An arginine on a helix stands out at this site on a toxin from Aquificota: the starting antibody Fv surrounds it with acidic side chains and a tyrosine ring. All the structures and binding outcomes here come from computation, and none has been measured.

Target: MVFTWDTDKNQKLKNSEDRNFKGFEDVILAILEDRLLDILENKNYPNQVILVVEIEDYIYAVPTILSIEEYEEGKTIFAEFKTLYPSRKLSKMYKGGKKNE

Starting antibody: VH: EVQLVESGGGLVQPGGSLRLSCAASGFTFEYYFIHWVRQAPGKGLEWVARILPDSSLTNYADSVKGRFTISADTSKNTAYLQMNSLRAEDTAVYYCARLDEPGDDDGLGYWGQGTLVTVSS VL: DIQMTQSPSSLSASVGDRVTITCRASQDIDEDLAWYQQKPGKAPKLLIYSADSLESGVPSRFSGSGSGTDFTLTISSLQPEDFATYYCQQDKSVLLTFGQGTKVEIK

The predicted pose of the binder on its target:
Amino acid sequence: MVFTWDTDKNQKLKNSEDRNFKGFEDVILAILEDRLLDILENKNYPNQVILVVEIEDYIYAVPTILSIEEYEEGKTIFAEFKTLYPSRKLSKMYKGGKKNE
Amino acid sequence: EVQLVESGGGLVQPGGSLRLSCAASGFTFEYYFIHWVRQAPGKGLEWVARILPDSSLTNYADSVKGRFTISADTSKNTAYLQMNSLRAEDTAVYYCARLDEPGDDDGLGYWGQGTLVTVSS
Amino acid sequence: DIQMTQSPSSLSASVGDRVTITCRASQDIDEDLAWYQQKPGKAPKLLIYSADSLESGVPSRFSGSGSGTDFTLTISSLQPEDFATYYCQQDKSVLLTFGQGTKVEIK
């Protein structure tokens, strides 16, 4: 999986209390540690998905443009992270007997 | 402290235009949906429009689509509702409101005081 | 559009009464429902989000339940400050809609 994002956006997120000072590096770490809990449709942006990730015992939504490119050697998944935010709604859904269990 | 302050209400004739402002403070403005919700005298709440300033994503109720335009100026932390072709049924108190959380809709936890628009001959 | 229908339109109750207000959606909205309280001349106040989650600072006598199409707001012991109009609102759609309201009056 190849990850990309806007550098200025990531810096703003890491400086934001509204985001618990999390950035896209935290998302990557969560994915690598098998804490990607689900991938949901994004009702606001039909061309994006919502990655549901657990970071430090809390649930974050990560709107993402997700694409798959096929090569002769196999498939590569490209993930362009657009933003991230903590979600009390998703925390309720994915920590208290969530859909993926 | 999160604050939303509406302004720009007043008396206007049918077919006229008016622009409402929603001045925001105490949060990262561009990350939250800003909603307009109106209430006609003695009536219930009616959702009007929303904007996410970060991307300029907008949605409108069918009753105002084509006549109202929501916009935002991130340099001024202000959302606007441009109301054209006004009708008597647009008479209401107009509130701006913000969701409790960015992005995912969990409820409108923050509201302004409202501004009155009267459309009358 | 998803239509929200509240019942009853109004009710009279005494302090200490258990009050139940219902809200029905025209289609499945999962748990994407909020409840608001509004007093005359004031902006609405969020009480319940996600069908059954209590907003910070809201007294525990308020509770919500339901999923899908049928939802309930309950006030376990009505207090003098609870006489107000109550609205449900769905956010399953990007086009938000409110119920028509339920006025709770002093008996």

That arginine is the target's Arg88. The site also includes helical Lys9, Lys12, Lys89 and Lys92, and loops bearing Ser16, Asp18, Arg19, Lys43, Asn44, Tyr45 and Tyr85. Antibody residues are marked heavy or light and numbered sequentially along each chain. Each step modifies the running best, initially the starting antibody.

Q: Do heavy Asp54Ser, light Glu55Asp and light Val94Ser strengthen the antibody's hold on the target?

A: No, predicted binding stays roughly where it was. Heavy Ser54 gives up a salt bridge to target Lys9, and light Ser94 leaves target Lys43, merely grazing Asn44. Light Asp55, shorter but still acidic, keeps the bridge to target Arg88. The starting antibody remains the running best.

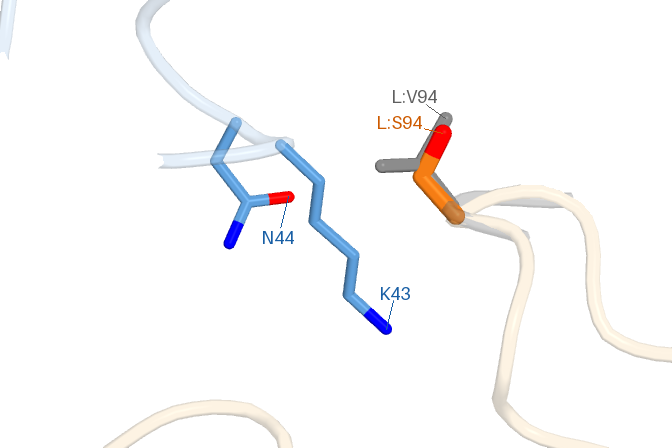
Light Val94Ser is shown with the old side chain gray, the new one orange, and target Lys43 and Asn44 blue. In every panel, a dashed line is a polar contact in that particular model; a bond that most other predictions lack is treated as absent in the text.

Q: Briefly: heavy Glu30Trp with heavy Leu52Asn, and binding?

A: Predicted binding improves, and both replacements are kept. Heavy Trp30 lies against target Lys9 and Lys12, where glutamate had no lasting contact. Heavy Asn52 hydrogen-bonds to target Tyr45, which leucine only brushed. Nearby, heavy Tyr31 gains hydrogen bonds to target Ser16 and the Lys12 backbone. Either replacement could be responsible.

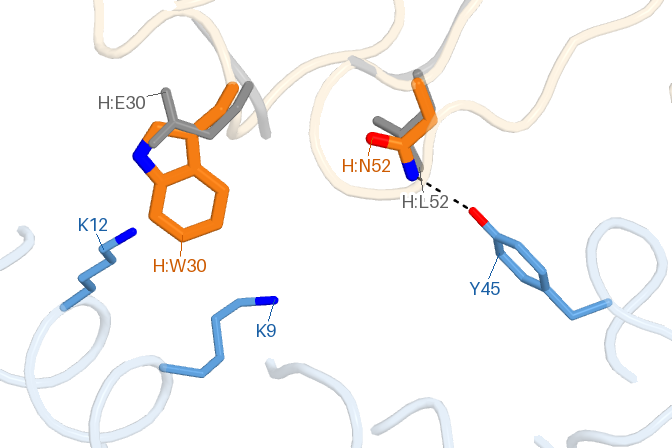
Heavy Glu30Trp and Leu52Asn appear with target Lys9, Lys12 and Tyr45.

Q: What do heavy Ser55Asp and light Lys92Tyr do to the strength of the complex?

A: Nothing notable is predicted, so neither is adopted here. Heavy Asp55 touches and hydrogen-bonds to target Tyr45 as serine did. Light residue 92 bonds to target Lys43 through its own backbone, which tyrosine can do as well as lysine.

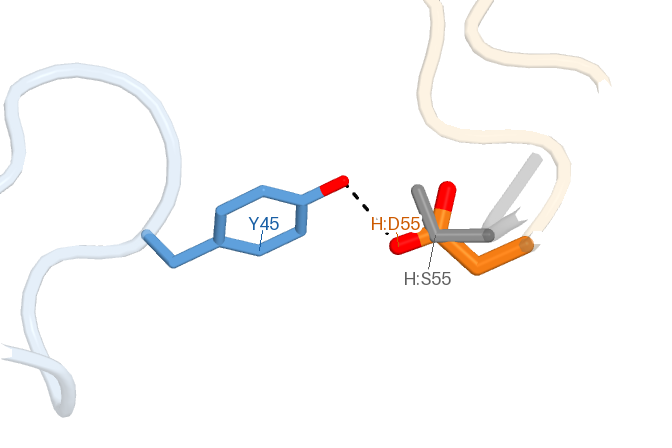
Heavy Ser55Asp is drawn beside target Tyr45.

Q: Does the variant with heavy Arg50His and light Tyr49Asp show enhanced affinity over the running best?

A: No, predicted affinity is greatly diminished, and the variant is dropped. The shorter heavy His50 loses the hydrogen bond to target Asn44. In the framework, light Asp49 trades ring contact with target Arg88 for a salt bridge, while heavy Asp100 and Asp106 stop nestling against that arginine. An extra charge pair apparently cannot repay these combined losses.

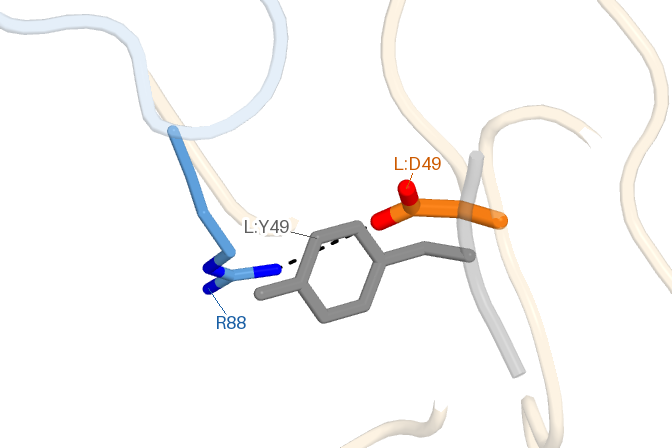
Light Tyr49Asp is shown with target Arg88.

Q: I only have budget for variants that improve binding. Does light Tyr49Gln with light Lys92Val qualify?

A: It doesn't; computed binding falls sharply, and the running best stands. Light Gln49 scarcely reaches target Arg88, and heavy Asp100 and Asp106 again lose their close fit there. Light Val92 lacks the backbone hydrogen bond to target Lys43. The tyrosine ring may help organize the arginine's surroundings, though its effect is not isolated.

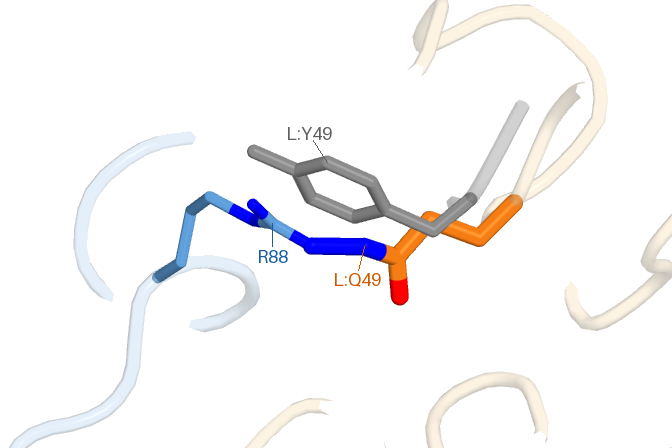
Light Tyr49Gln is shown with target Arg88.

Q: Do heavy Trp30Glu and Asp100Glu tighten the antibody's grip?

A: No, modelled binding is about the same, and the running best is unchanged. Heavy Glu30 loses tryptophan's contacts with target Lys9 and Lys12. In CDR-H3, heavy Glu100 still rests against target Arg88 but lacks aspartate's salt bridge. The contacts do not explain why these losses cost so little.

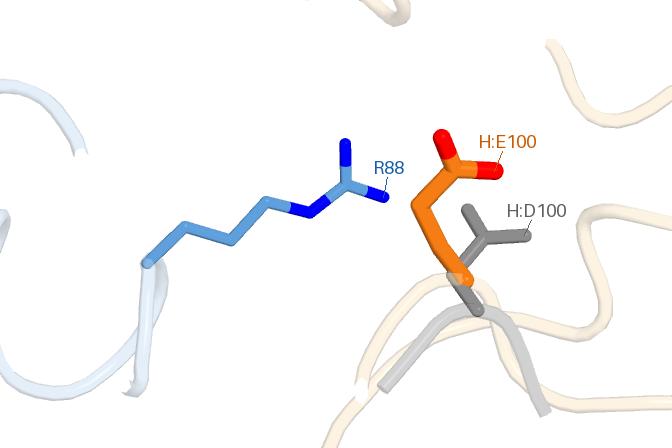
Heavy Asp100Glu appears beside target Arg88.

Q: In short: heavy Phe33Asp plus light Asp91Ser, and binding?

A: The pair impairs predicted binding and is discarded. Heavy Phe33 only skimmed target Asn44, and aspartate makes no lasting contact. Light Ser91 preserves the backbone bond to target Lys43. Elsewhere, heavy Asn52 loses its hydrogen bond to target Tyr45, so the phenylalanine may support neighbouring residues. Removing an acid near a lysine could also matter.

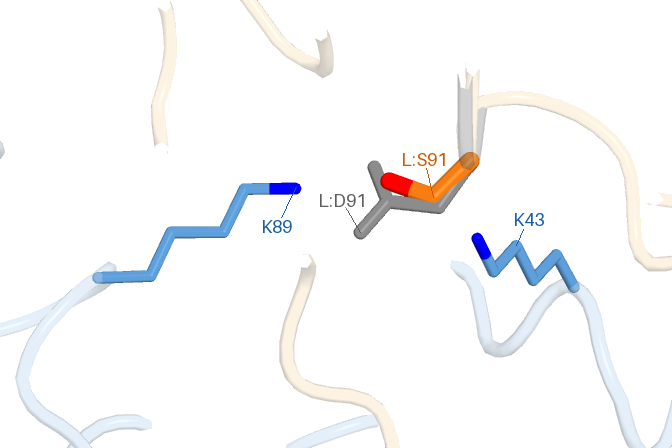
Light Asp91Ser is drawn with target Lys43 and Lys89.

Q: What do heavy Tyr31Phe, Ser55Asp and Glu101Ser do to the strength of the complex?

A: They are predicted to strengthen it, and all are carried forward. Lacking the hydroxyl, heavy Phe31 loses hydrogen bonds to target Lys12 and Ser16 but still lies along Ser16, Asp18 and Arg19. Heavy Asp55 retains serine's contacts with target Tyr45. Heavy Ser101 hardly meets target Arg88, whose backbone the glutamate hydrogen-bonded. With contacts mostly lost, the gain has no clear explanation.

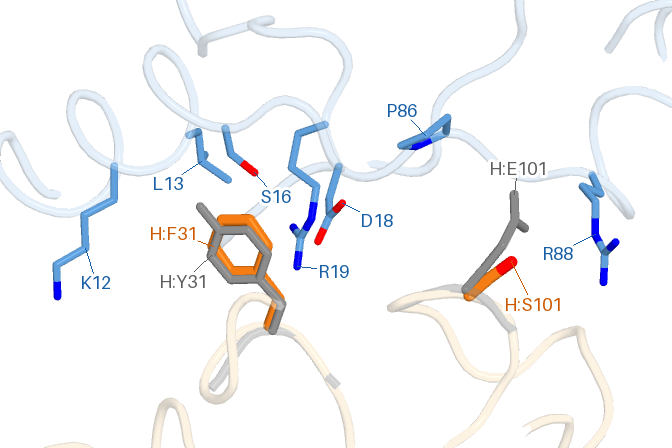
Heavy Tyr31Phe and Glu101Ser appear with target Lys12, Leu13, Ser16, Asp18, Arg19, Pro86 and Arg88.

Q: Does the variant with heavy Trp30Glu and Asp54Glu have higher affinity than the running best?

A: Yes, predicted affinity is enhanced, making this the running best. Heavy Glu30 replaces tryptophan's contact with target Lys9 and Lys12 by a salt bridge to Lys12. Heavy Glu54, a carbon longer than aspartate, keeps the bridge to target Lys9 and also leans against it. Heavy Glu30 formed no bridge in earlier designs, so its role seems to depend on its neighbours.

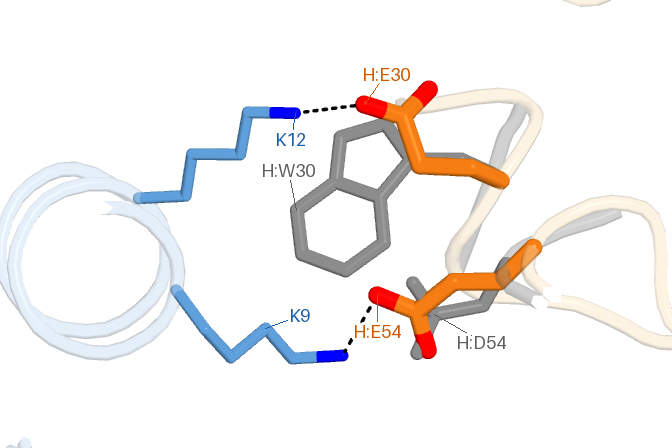
Heavy Trp30Glu and Asp54Glu are shown with target Lys9 and Lys12.

Q: I can only pay for better binders. Do heavy Pro102Ser, heavy Gly103Ile and light Tyr49Asn together qualify?

A: They don't; expected binding is flat, so none is kept. Heavy Ser102 leaves proline's place against target Asp18 and Arg19 and joins heavy Ile103 against target Tyr85. Light Asn49 gives up most contact with target Arg88. Losing the tyrosine is therefore not always costly; perhaps the new CDR-H3 contacts compensate.

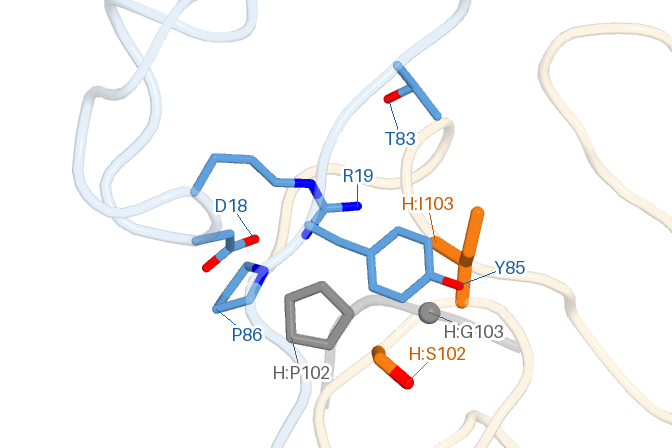
Heavy Pro102Ser and Gly103Ile appear with target Asp18, Arg19, Thr83, Tyr85 and Pro86.

Q: Do heavy Gly103Arg, light Ser93Thr and light Val94Ile strengthen the hold on the target?

A: No, predicted binding hardly moves, and they are set aside. Heavy Arg103 settles against target Tyr85, which glycine scarcely reached. Light Thr93, like serine, only grazes target Lys43, while light Ile94 keeps contact with that lysine but loses target Asn44. The added bulk brings no evident net benefit.

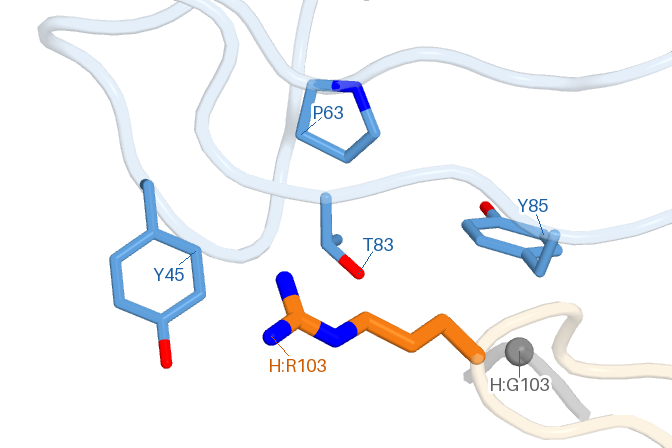
Heavy Gly103Arg is drawn with target Tyr45, Pro63, Thr83 and Tyr85.

Q: Briefly: heavy Ser56Gly with light Lys92Tyr, and binding?

A: No appreciable effect is predicted, and the running best stays. Heavy residue 56 has no lasting target contact in either form. Light Tyr92 makes a backbone hydrogen bond to target Lys43, which the lysine in this design only brushes, but that appears to add little.

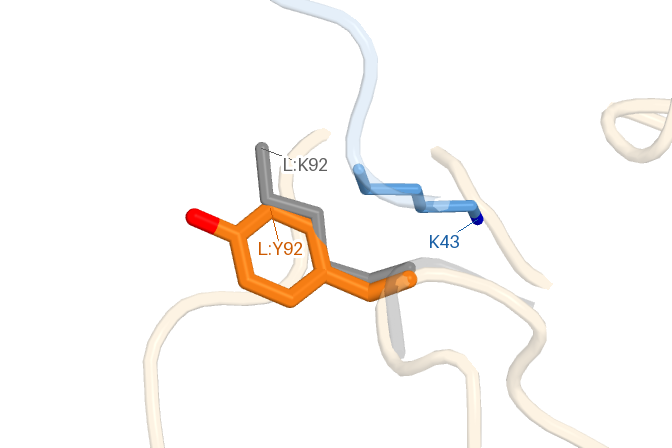
Light Lys92Tyr is shown beside target Lys43.

Q: How do heavy Asp55Arg and Asp106Trp affect the strength of the complex?

A: They weaken it greatly in the prediction and are dropped. Heavy Arg55 still touches target Tyr45 and reaches Lys82 and Gln48, but both it and heavy Asn52 lack the former hydrogen bonds to that tyrosine. Heavy Trp106 forfeits the salt bridge to target Arg88. Both replacements remove negative charge facing a basic surface, a plausible shared cause.

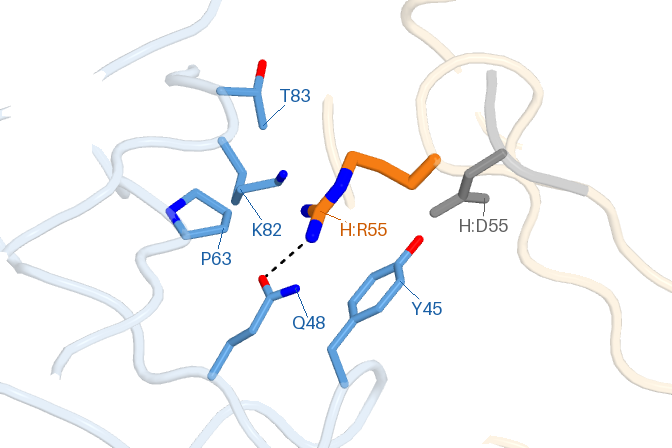
Heavy Asp55Arg appears with target Tyr45, Gln48, Pro63, Lys82 and Thr83.

Q: Does the variant with heavy Asp100Ser and light Asp32Ser show enhanced affinity over the running best?

A: No, computed affinity is comparable, and it is not kept. Salt bridges become hydrogen bonds, from heavy Ser100 to target Arg88 and from light Ser32 to target Lys89. Small polar partners may suffice here while other acids remain nearby.

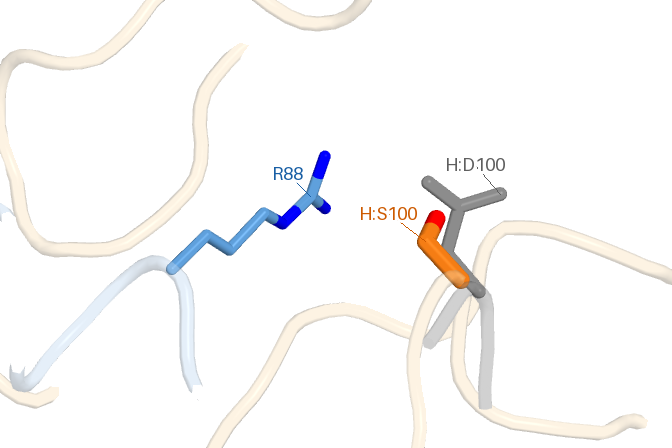
Heavy Asp100Ser is drawn beside target Arg88.

Q: My budget covers only improved binding. Does heavy Leu99Gly with heavy Gly109Leu qualify?

A: It qualifies; predicted binding goes up, and both are kept. Neither position, at opposite ends of CDR-H3, has lasting target contact before or after. Elsewhere, target Asn44 gains a hydrogen bond from the heavy Gly103 backbone and contact with heavy Phe33, while parting from heavy Leu57. Moving the leucine may reshape the loop, outweighing a lost bond from heavy Ser101 to target Arg88 and the approach of heavy Arg50 to the likewise positive target Lys43.

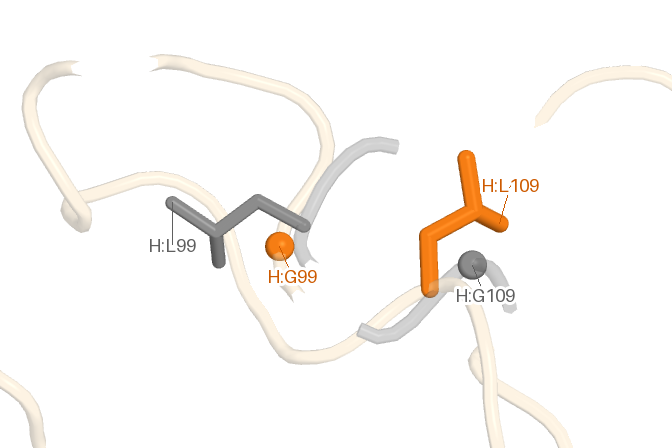
Heavy Leu99Gly and Gly109Leu are shown, with no target residue near enough to draw.

That step gives the best design overall, predicted to bind far better than the start. It carries heavy Tyr31Phe, Leu52Asn, Asp54Glu, Ser55Asp, Leu99Gly, Glu101Ser and Gly109Leu, with the light chain unchanged.

Final antibody: VH: EVQLVESGGGLVQPGGSLRLSCAASGFTFEFYFIHWVRQAPGKGLEWVARINPEDSLTNYADSVKGRFTISADTSKNTAYLQMNSLRAEDTAVYYCARGDSPGDDDGLLYWGQGTLVTVSS VL: DIQMTQSPSSLSASVGDRVTITCRASQDIDEDLAWYQQKPGKAPKLLIYSADSLESGVPSRFSGSGSGTDFTLTISSLQPEDFATYYCQQDKSVLLTFGQGTKVEIK

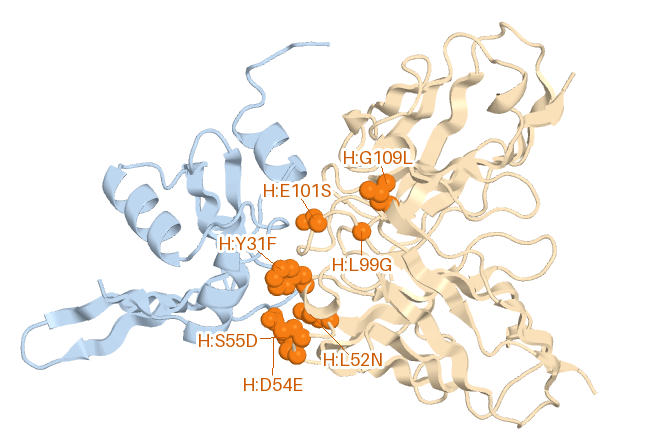
The whole final complex shows the target pale blue, the antibody pale orange, and side chains that differ from the start as orange spheres.

Q: What does this target want from a binder?

A: The predictions favor an acidic surface supported by aromatic rings, although no replacement is tested alone. In the confidently modelled final interface, target Arg88 meets heavy Asp100, heavy Asp106, light Glu55 and the ring of light Tyr49. Heavy Glu54 and Glu30 pair with target Lys9 and Lys12, and light Asp32 and Asp52 with target Lys89 and Lys92. Serine appears tolerable at heavy 100 and light 32.

At the target's loops, the predictions favor hydrogen-bond partners: heavy Asn52 and Asp55 for target Tyr45, and heavy Arg50 for target Asn44. They also favor rings at heavy 31, along target Ser16, Asp18 and Arg19, and at heavy 33, beside target Asn44, with heavy Gly99 and Leu109 at the base of CDR-H3.

They argue against exchanging the acids at heavy 55 and 106 together for basic or bulky residues, and suggest caution in replacing heavy Phe33, heavy Arg50 or light Tyr49 without compensating contacts. Added acid is no guarantee: the favored designs complement the target's charge while preserving close fit and hydrogen bonds.